How does an antibody grip a surface of strands and short loops, where acids, bases and amides abound and oily side chains are scarce? Water already satisfies those polar groups, so a binder must repay each one it buries. That is the problem posed by this site on Saprospira CcmA, a protein involved in cell shape.

The target sequence is: MEENKAIGAKDVCILAQGTIIEGSLETNANIRLEGEVHGTISCGGRLVMAPKSKVMGQINCKEMISEGESKGNVKASALVYLQASAQLKGDIDCERLQVEQGAIFNGQCTMPKDKA

Our starting antibody Fv is: VH: EVQLQESGPSLVKPSQTLSLTCSVTGDSVTRRYWSWIRKFPGNKLEYMGYIWGNGKTYYHPSLKSRISITRDTSKNQYYLQLNSVTTEDTATYYCASGIKGVWGAGTTVTVSS VL: DIVLTQSPATLSVTPGDSVSLSCRASQSVSYSLHWYQQKSHESPRLLIKYADTLNSGIPSRFSGSGSGTDFTLSINSVETEDFGMYFCQQSTWDSVTFGGGTKLEIK

Backbone model:
Amino acid sequence: MEENKAIGAKDVCILAQGTIIEGSLETNANIRLEGEVHGTISCGGRLVMAPKSKVMGQINCKEMISEGESKGNVKASALVYLQASAQLKGDIDCERLQVEQGAIFNGQCTMPKDKA
Amino acid sequence: EVQLQESGPSLVKPSQTLSLTCSVTGDSVTRRYWSWIRKFPGNKLEYMGYIWGNGKTYYHPSLKSRISITRDTSKNQYYLQLNSVTTEDTATYYCASGIKGVWGAGTTVTVSS
Amino acid sequence: DIVLTQSPATLSVTPGDSVSLSCRASQSVSYSLHWYQQKSHESPRLLIKYADTLNSGIPSRFSGSGSGTDFTLSINSVETEDFGMYFCQQSTWDSVTFGGGTKLEIK
């Protein structure tokens, strides 16, 4: 596989455990969230939620990989992956949903239909 | 803590533009999002729109053709402009912090000839 | 347009009673339903966010429940300071609407 050393790879915004944001977070980068966000996350790439992370509000991203807790709606253009410790209360709009045994998803998932 | 105060005219004639100011203390208009909401006679609430800390706006579809929400970061204020008002726009207007759920005291605007 | 219907329109109670206020949505809002209190001549105060999360500084006698289309605000042992209007509000994606309100008044 091509080495992942290409110039222009997306940066990662890391929000350490203990960080609390009240407001919006908008970036073209990937996000690793270990803290809490109360509001809206809009990331142009992958949102990774660590096991103790929390989001209360809306998430817009390309991919979401979660071990944390979220309440609110998620719109992802590609994958939402809820790992074993994840909890999500809300609706998901995504291309693919993967849910590991142990994860909690309470809501509705909408995926695009194949249309002419 | 966060405080919001509306100001502007209490009387506006039909077809004119309603302009209101929200002065914010205890937080910056460059953070979070900031809303305008109105309460009609009879206690009906209508969410008019908001402005994000980065300047992006959202407007309720029924108002989109005549509403504008702007801000002045140096004065820590944000503004409502509602064009072509009619008597149906008579209401108490509130500014509010969207995330914190804190509202101003409200200002009553009457639209009458 | 998502319509929120609150019932009852008026609820008359004695301090110490426990009450429940209803908000029904015309279509699912999932957990994106919030409760506000507005007393006479005051601005609205956020009580409950995202259906069941108590806002900071709000007494624990207030609680919220529900999801989807049916939501309840409960007040355990109403105090004299609790009389006033209660509104539900939904915020799904870019849509924000309010219910018509329930007036909680002294019997």
């Amino acid at each position: 596989m091509e080495e992942n050393k290409a110039i222009g790879a997306k940066d990662v915004c890391i929000l350490a455990q203990g960080t609390i944001i009240e407001g919006s977070l908008e970036t073209n980068a990937n996000i690793r969230l270990e803290g809490e966000v109360h509001g809206t996350i809009s990331c142009g790439g992958r949102l990774v939620m660590a096991p103790k992370s929390k989001v209360m509000g809306q998430i817009n991203c390309k991919e979401m990989i979660s071990e944390g807790e979220s309440k609110g709606n998620v719109k992802a253009s590609a994958l939402v992956y809820l790992q074993a410790s994840a909890q999500l209360k809300g609706d998901i709009d995504c291309e693919r949903l993967q849910v590991e045994q142990g994860a909690i998803f309470n809501g509705q998932c909408t995926m695009p239909k194949d249309k002419a | 803590e966060v405080q919001l105060q509306e100001s502007g005219p209490s009387l506006v004639k039909p077809s004119q533009t309603l302009s209101l100011t929200c002065s914010v203390t205890g937080d910056s208009v460059t953070r979070r999002y900031w809303s305008w909401i109105r309460k009609f006679p009879g206690n009906k609430l209508e969410y008019m729109g908001y402005i994000w800390g980065n300047g992006k706006t959202y407007y309720h579809p029924s108002l989109k053709s005549r509403i504008s929400i702007t801000r002045d970061t140096s004065k820590n204020q944000y503004y409502l402009q509602l064009n072509s008002v009619t008597t149906e726009d008579t209401a108490t207007y509130y500014c509010a912090s969207g995330i914190k759920g804190v509202w101003g005291a409200g200002t009553t605007v009457t639209v009458s000839s | 347009d998502i319509v929120l219907t609150q019932s009852p329109a008026t609820l008359s109670v004695t301090p110490g009673d426990s009450v429940s206020l209803s908000c029904r949505a015309s279509q699912s809002v999932s957990y994106s339903l919030h409760w506000y209190q507005q007393k006479s001549h005051e601005s609205p105060r956020l009580l409950i966010k995202y259906a069941d999360t108590l806002n900071s500084g709000i007494p624990s006698r207030f609680s919220g429940s529900g999801s989807g289309t049916d939501f309840t605000l409960s007040i355990n042992s109403v105090e004299t300071e609790d009389f006033g209007m209660y509104f539900c509000q939904q915020s799904t994606w870019d849509s924000v609407t309010f219910g018509g309100g329930t007036k909680l008044e002294i019997k």

Numbering runs sequentially along each chain. Every structure and every change in binding here is computed, not measured. Each round edits the best design so far, which we call the reference.

Problem: How does light-chain Tyr31Arg, in CDR-L1, compare with the starting reference?

Solution: It probably underperforms. An aromatic ring gives way to a flexible cation, but neither design can be placed reliably on the target, so contacts cannot tell us why.

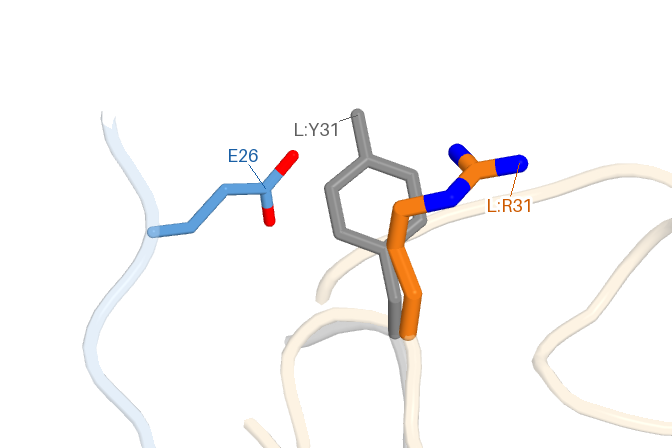
Light-chain Tyr31Arg is shown with target Glu26, the old binder laid onto the new pose, with the old side chain gray, the new one orange and target residues blue. Only one of the repeated predictions is pictured each time, with dashes for its possible hydrogen bonds; the text goes by what most predictions agree on, which may be fewer bonds.

Problem: Is the light-chain Tyr50Val variant, altered in CDR-L2, worse at binding than the reference?

Solution: Yes, it is predicted to be worse. Valine remains hydrophobic but lacks the ring's broad face. With both poses uncertain, we cannot name a lost contact.

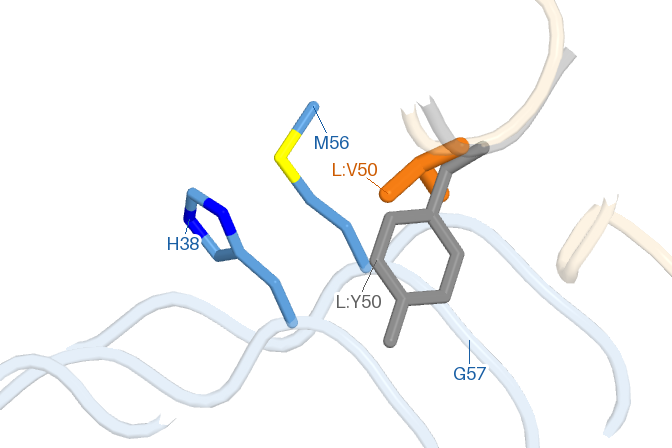
Light-chain Tyr50Val is shown with target His38, Met56 and Gly57, the old binder laid onto the new pose.

Problem: Does heavy-chain Ile99Lys, in CDR-H3, compromise binding?

Solution: Yes, predicted binding suffers. A charge may be costly where a hydrocarbon sits, though there is no dependable pose to check that against.

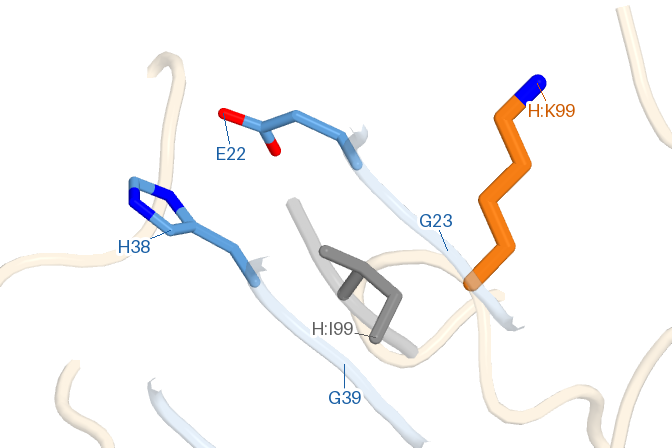
Heavy-chain Ile99Lys appears with target Glu22, Gly23, His38 and Gly39.

Problem: Is light-chain Tyr50Asn an upgrade over the reference?

Solution: No, it is a predicted downgrade, again with the placement unresolved. A small polar replacement and a small oily one both fall short, suggesting that the ring matters.

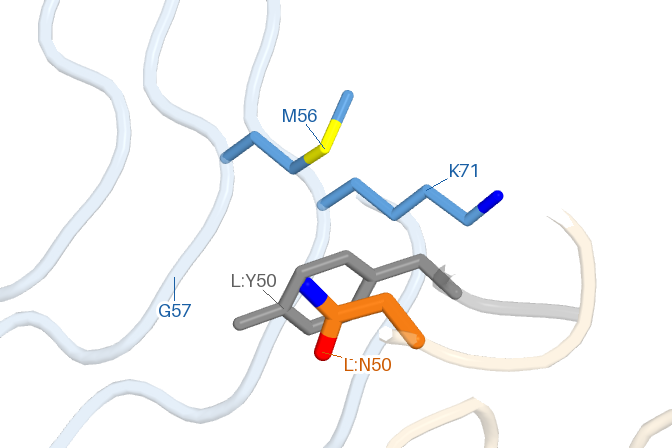
Light-chain Tyr50Asn appears with target Met56, Gly57 and Lys71.

Problem: How does light-chain Trp93Arg, in CDR-L3, affect this binder?

Solution: It probably underperforms the reference. Losing the large indole surface is a plausible cost, but neither pose is trustworthy enough to show it. We still hold the starting design.

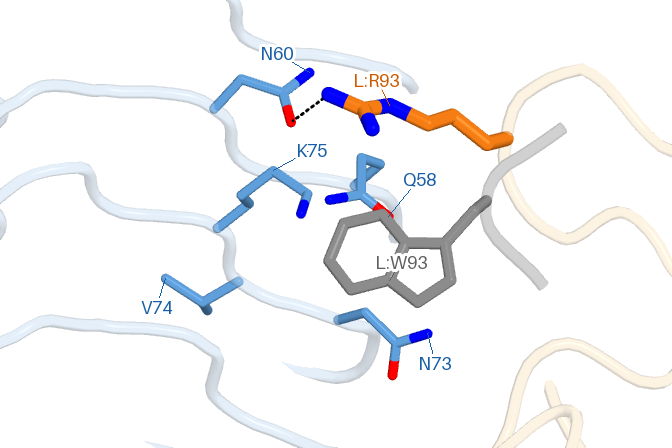
Light-chain Trp93Arg is drawn with target Gln58, Asn60, Asn73, Val74 and Lys75.

Problem: Is the light-chain Thr92Asn variant, also altered in CDR-L3, worse at binding?

Solution: No, it is predicted to be far better. The antibody now takes up a credible pose, with the asparagine hydrogen-bonded to target Asn73. An amide reaches farther than threonine's hydroxyl and can both donate and accept, which suits another amide. Removing threonine's branch may also help the loop settle. We carry this edit forward in the new reference.

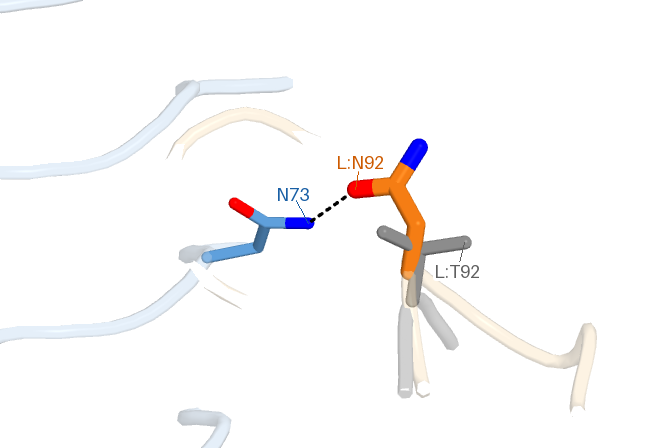
Light-chain Thr92Asn is drawn with target Asn73.

Problem: Does light-chain Tyr50Phe compromise binding?

Solution: No, predicted binding is about the same. Either ring lies against target Met56, Gly57, Lys71 and Gly72, where the glycines plausibly leave room for a flat face. The hydroxyl seems dispensable. A salt bridge also appears between light-chain Asp52 and target Lys89, without a net gain, and we keep tyrosine.

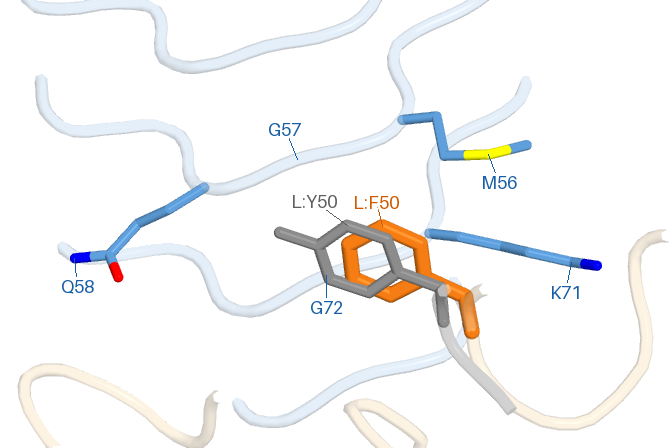
Light-chain Tyr50Phe is shown with target Met56, Gly57, Gln58, Lys71 and Gly72.

Problem: Is light-chain Ser30Gln, in CDR-L1, an upgrade?

Solution: No, it is a large predicted downgrade. Serine hydrogen-bonds to target Asp91, whereas with glutamine the whole placement becomes uncertain. Glutamine can donate hydrogen bonds too, so its extra length is the likelier trouble.

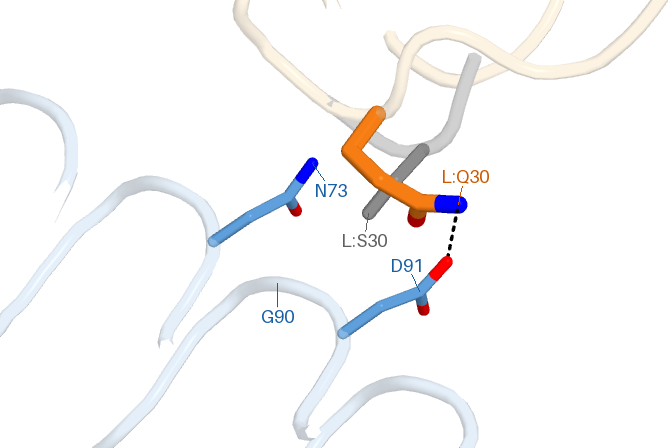
Light-chain Ser30Gln is shown with target Asn73, Gly90 and Asp91.

Problem: How does heavy-chain Asn54Arg, in CDR-H2, compare with the reference?

Solution: It probably outperforms it. Curiously, asparagine rests against target Glu26 and hydrogen-bonds to it, while arginine only grazes it. The bridge from light-chain Asp52 to target Lys89 appears, but we have already seen it arrive without benefit. The contacts leave the gain unexplained, though longer-range attraction to the glutamate may contribute. This edit joins light-chain Thr92Asn in the reference.

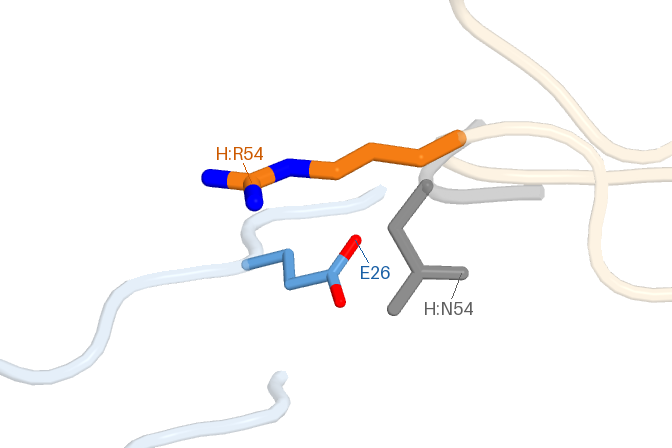
Heavy-chain Asn54Arg appears with target Glu26.

Problem: Is the light-chain Thr53Asp variant, altered in CDR-L2, worse at binding?

Solution: No, the two are computed to be comparable. Both side chains touch target Met56, and a hydrogen bond to target Lys71 becomes a salt bridge. Meanwhile, light-chain Asp52 loses its bridge to target Lys89, so the changes may cancel. Threonine stays.

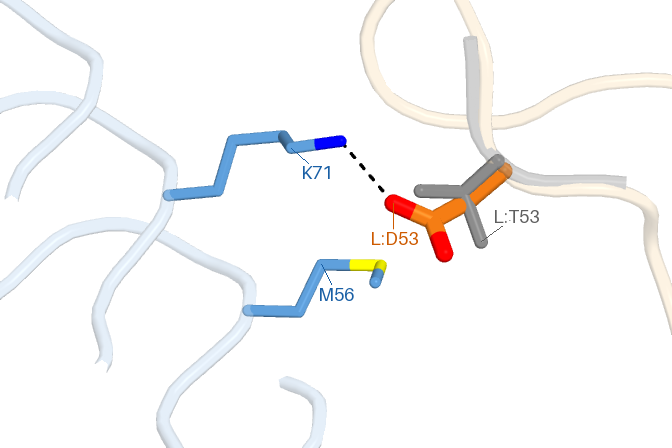
Light-chain Thr53Asp appears with target Met56 and Lys71.

Problem: Does light-chain Ser30Arg compromise binding?

Solution: Yes, predicted binding drops sharply. In this reference, serine hydrogen-bonds to both the backbone and side chain of target Asp91. Arginine offers a complementary charge, yet yields no reliable pose. As with glutamine, a long side chain seems unable to reproduce serine's close fit.

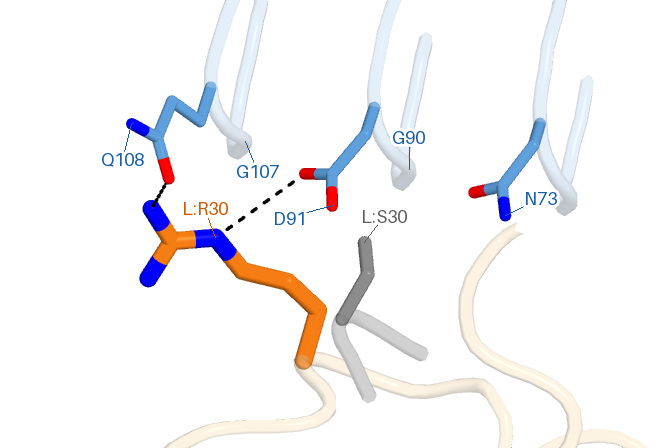
Light-chain Ser30Arg is drawn with target Asn73, Gly90, Asp91, Gly107 and Gln108.

Problem: Is light-chain Tyr31Leu an upgrade?

Solution: No, it is a steep downgrade in modelled binding. Tyrosine leans on target Lys89 and Asn106, whereas leucine meets target Lys71 and Lys89. Elsewhere, hydrogen bonds vanish between heavy-chain Arg32 and the target Glu22 backbone, and between light-chain Ser30 and target Asp91. Light-chain Tyr50 also leaves target Gly72. Such scattered losses suggest that the replaced ring helps orient the whole antibody.

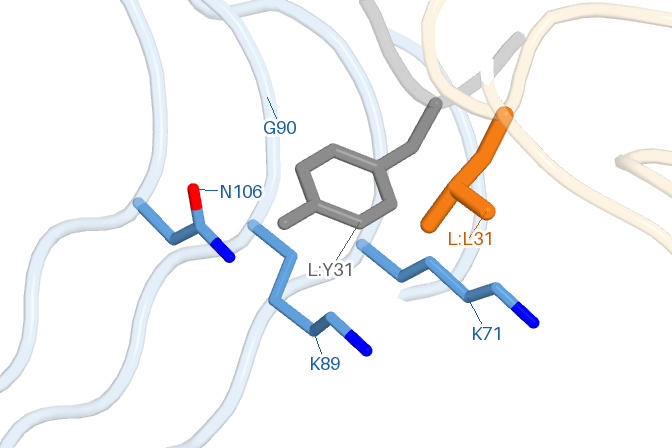
Light-chain Tyr31Leu is drawn with target Lys71, Lys89, Gly90 and Asn106.

Problem: How does light-chain Tyr31Asn fare against the reference?

Solution: It probably underperforms by a wide margin. The ring that meets target Lys89 and Asn106 is gone, and the pose becomes doubtful. Since arginine, leucine and asparagine all fall short, neither charge, oiliness nor polarity alone seems to replace tyrosine.

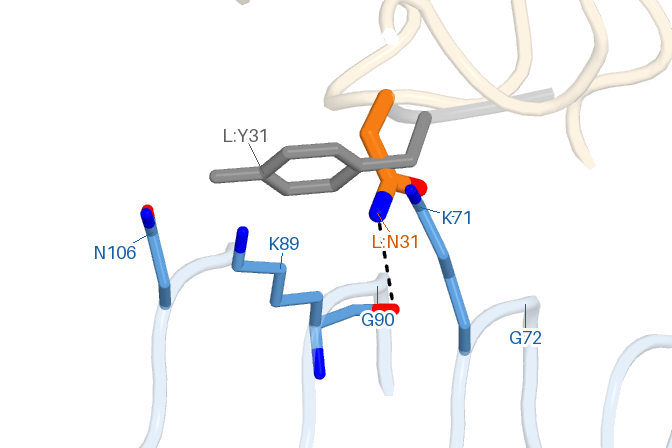
Light-chain Tyr31Asn is shown with target Lys71, Gly72, Lys89, Gly90 and Asn106.

Problem: Is the light-chain Tyr50Trp variant worse at binding?

Solution: Yes, it is predicted to be far worse. Tryptophan covers the same target residues as tyrosine, so look farther away. Light-chain Tyr31 gains contact with target Gly90, but light-chain Asp52 loses its bridge to target Lys89, and light-chain Trp93 parts from target Asp91 and Asp93. The bulkier ring may fit locally only by shifting the rest of the interface.

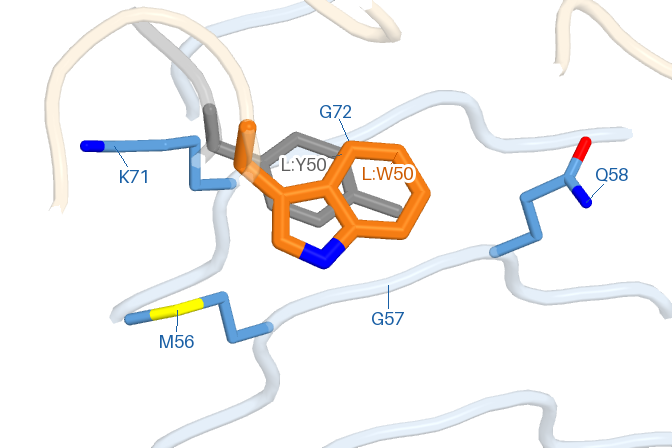
Light-chain Tyr50Trp is shown with target Met56, Gly57, Gln58, Lys71 and Gly72.

Problem: Does heavy-chain Arg32Tyr, in CDR-H1, compromise binding?

Solution: No, binding is expected to hold about level. Both residues lie against target Glu22 and hydrogen-bond to its backbone, so the positive charge appears optional. Tyrosine adds contact with target Gly23, while the bridge from light-chain Asp52 to target Lys89 drops out. We retain arginine.

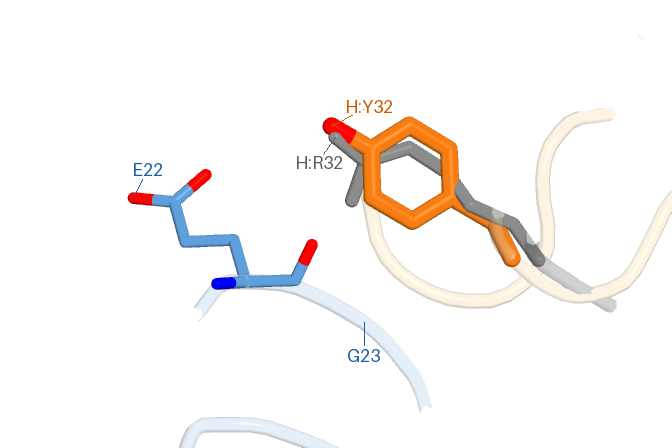
Heavy-chain Arg32Tyr appears with target Glu22 and Gly23.

Problem: Is light-chain Tyr50Arg an upgrade?

Solution: No, it is a severe predicted downgrade. Tyrosine's seat on target Met56, Gly57, Lys71 and Gly72 gives way to an unresolved placement. Repulsion from that lysine may contribute, but a need for a ring of tyrosine's size better fits all the replacements we have seen.

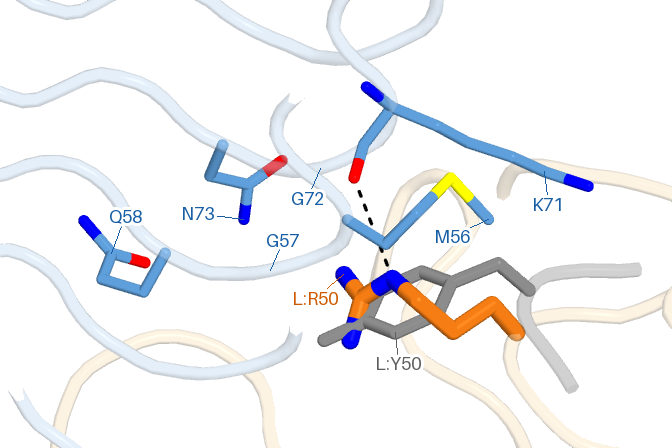
Light-chain Tyr50Arg appears with target Met56, Gly57, Gln58, Lys71, Gly72 and Asn73.

Problem: How does light-chain Trp93Leu affect this binder?

Solution: It probably falls far below the reference. The indole spans target Gln58, Asn73, Val74, Lys75, Asp91 and Asp93, and with leucine no convincing pose emerges. Together with the arginine result, this suggests that a broad, rigid face matters even against mostly polar residues.

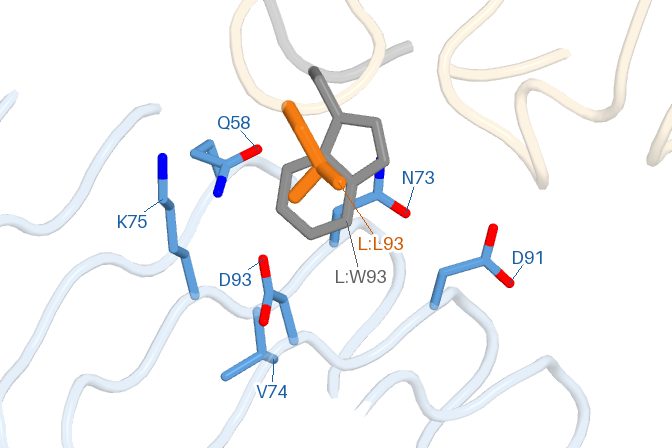
Light-chain Trp93Leu is drawn with target Gln58, Asn73, Val74, Lys75, Asp91 and Asp93.

Problem: Is heavy-chain Ile99Tyr an upgrade?

Solution: No, it is predicted to be a sideways move. Isoleucine touches target Glu22, Gly23 and Gly39, of which tyrosine keeps only Gly23, and light-chain Asp52 loses its bridge to target Lys89. The contacts do not explain why this costs so little. Perhaps the position tolerates uncharged bulk better than lysine's charge. Isoleucine stays.

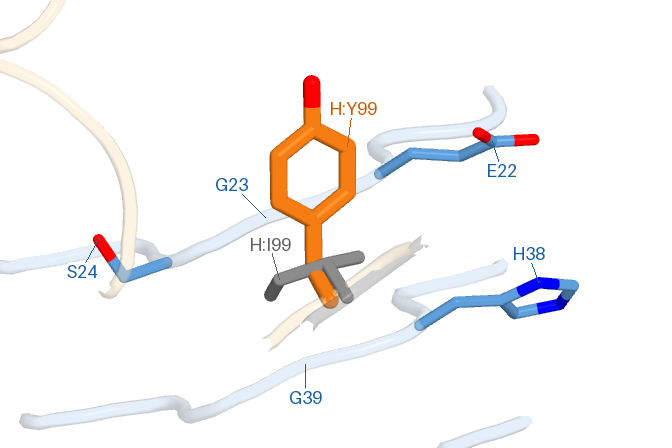
Heavy-chain Ile99Tyr is drawn with target Glu22, Gly23, Ser24, His38 and Gly39.

The best design overall is light-chain Thr92Asn + heavy-chain Asn54Arg. It is predicted to bind far better than the start, with moderate confidence in its modelled interface.

Its sequence is: VH: EVQLQESGPSLVKPSQTLSLTCSVTGDSVTRRYWSWIRKFPGNKLEYMGYIWGRGKTYYHPSLKSRISITRDTSKNQYYLQLNSVTTEDTATYYCASGIKGVWGAGTTVTVSS VL: DIVLTQSPATLSVTPGDSVSLSCRASQSVSYSLHWYQQKSHESPRLLIKYADTLNSGIPSRFSGSGSGTDFTLSINSVETEDFGMYFCQQSNWDSVTFGGGTKLEIK

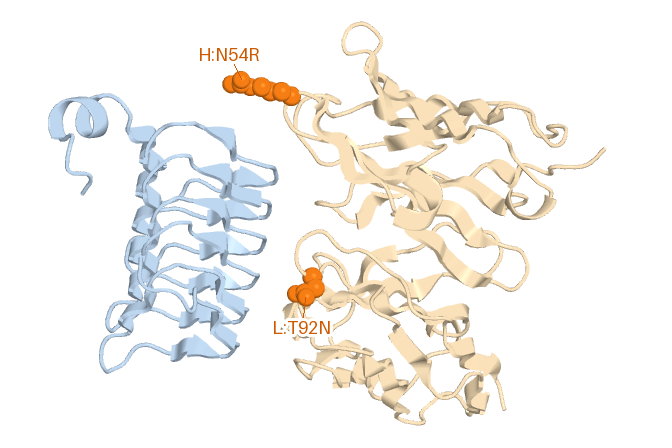
The whole final complex shows the target in pale blue and the binder in pale orange, with the side chains of light-chain Asn92 and heavy-chain Arg54 as orange spheres.

So what does this target want? The predictions favor well-sized aromatic faces beside short polar side chains. In the light chain, that means Trp93 across the patch around target Asn73, Tyr31 against target Lys89 and Asn106, and tyrosine or phenylalanine at position 50 over target Met56 and the nearby glycines. Light-chain Asn92 supplies an amide for target Asn73, and light-chain Ser30 a compact hydroxyl for target Asp91. Light-chain Asp52 pairs with target Lys71 and Lys89, though the latter bridge comes and goes without tracking the outcome, and light-chain position 53 accepts threonine or aspartate.

In the heavy chain, the predictions favor arginine over asparagine at position 54, near target Glu26. Heavy-chain Lys56 and Lys100 form salt bridges with target Glu26 and Glu22 respectively, while heavy-chain Tyr33 and Trp52 meet target Thr40 and Ser24, although no round tests those contacts. There is latitude at heavy-chain position 32, for arginine or tyrosine, and at 99, for isoleucine or tyrosine.

The predictions argue against lysine at heavy-chain 99, long side chains at light-chain 30, tryptophan at light-chain 50, and giving up the ring at light-chain 31, 50 or 93.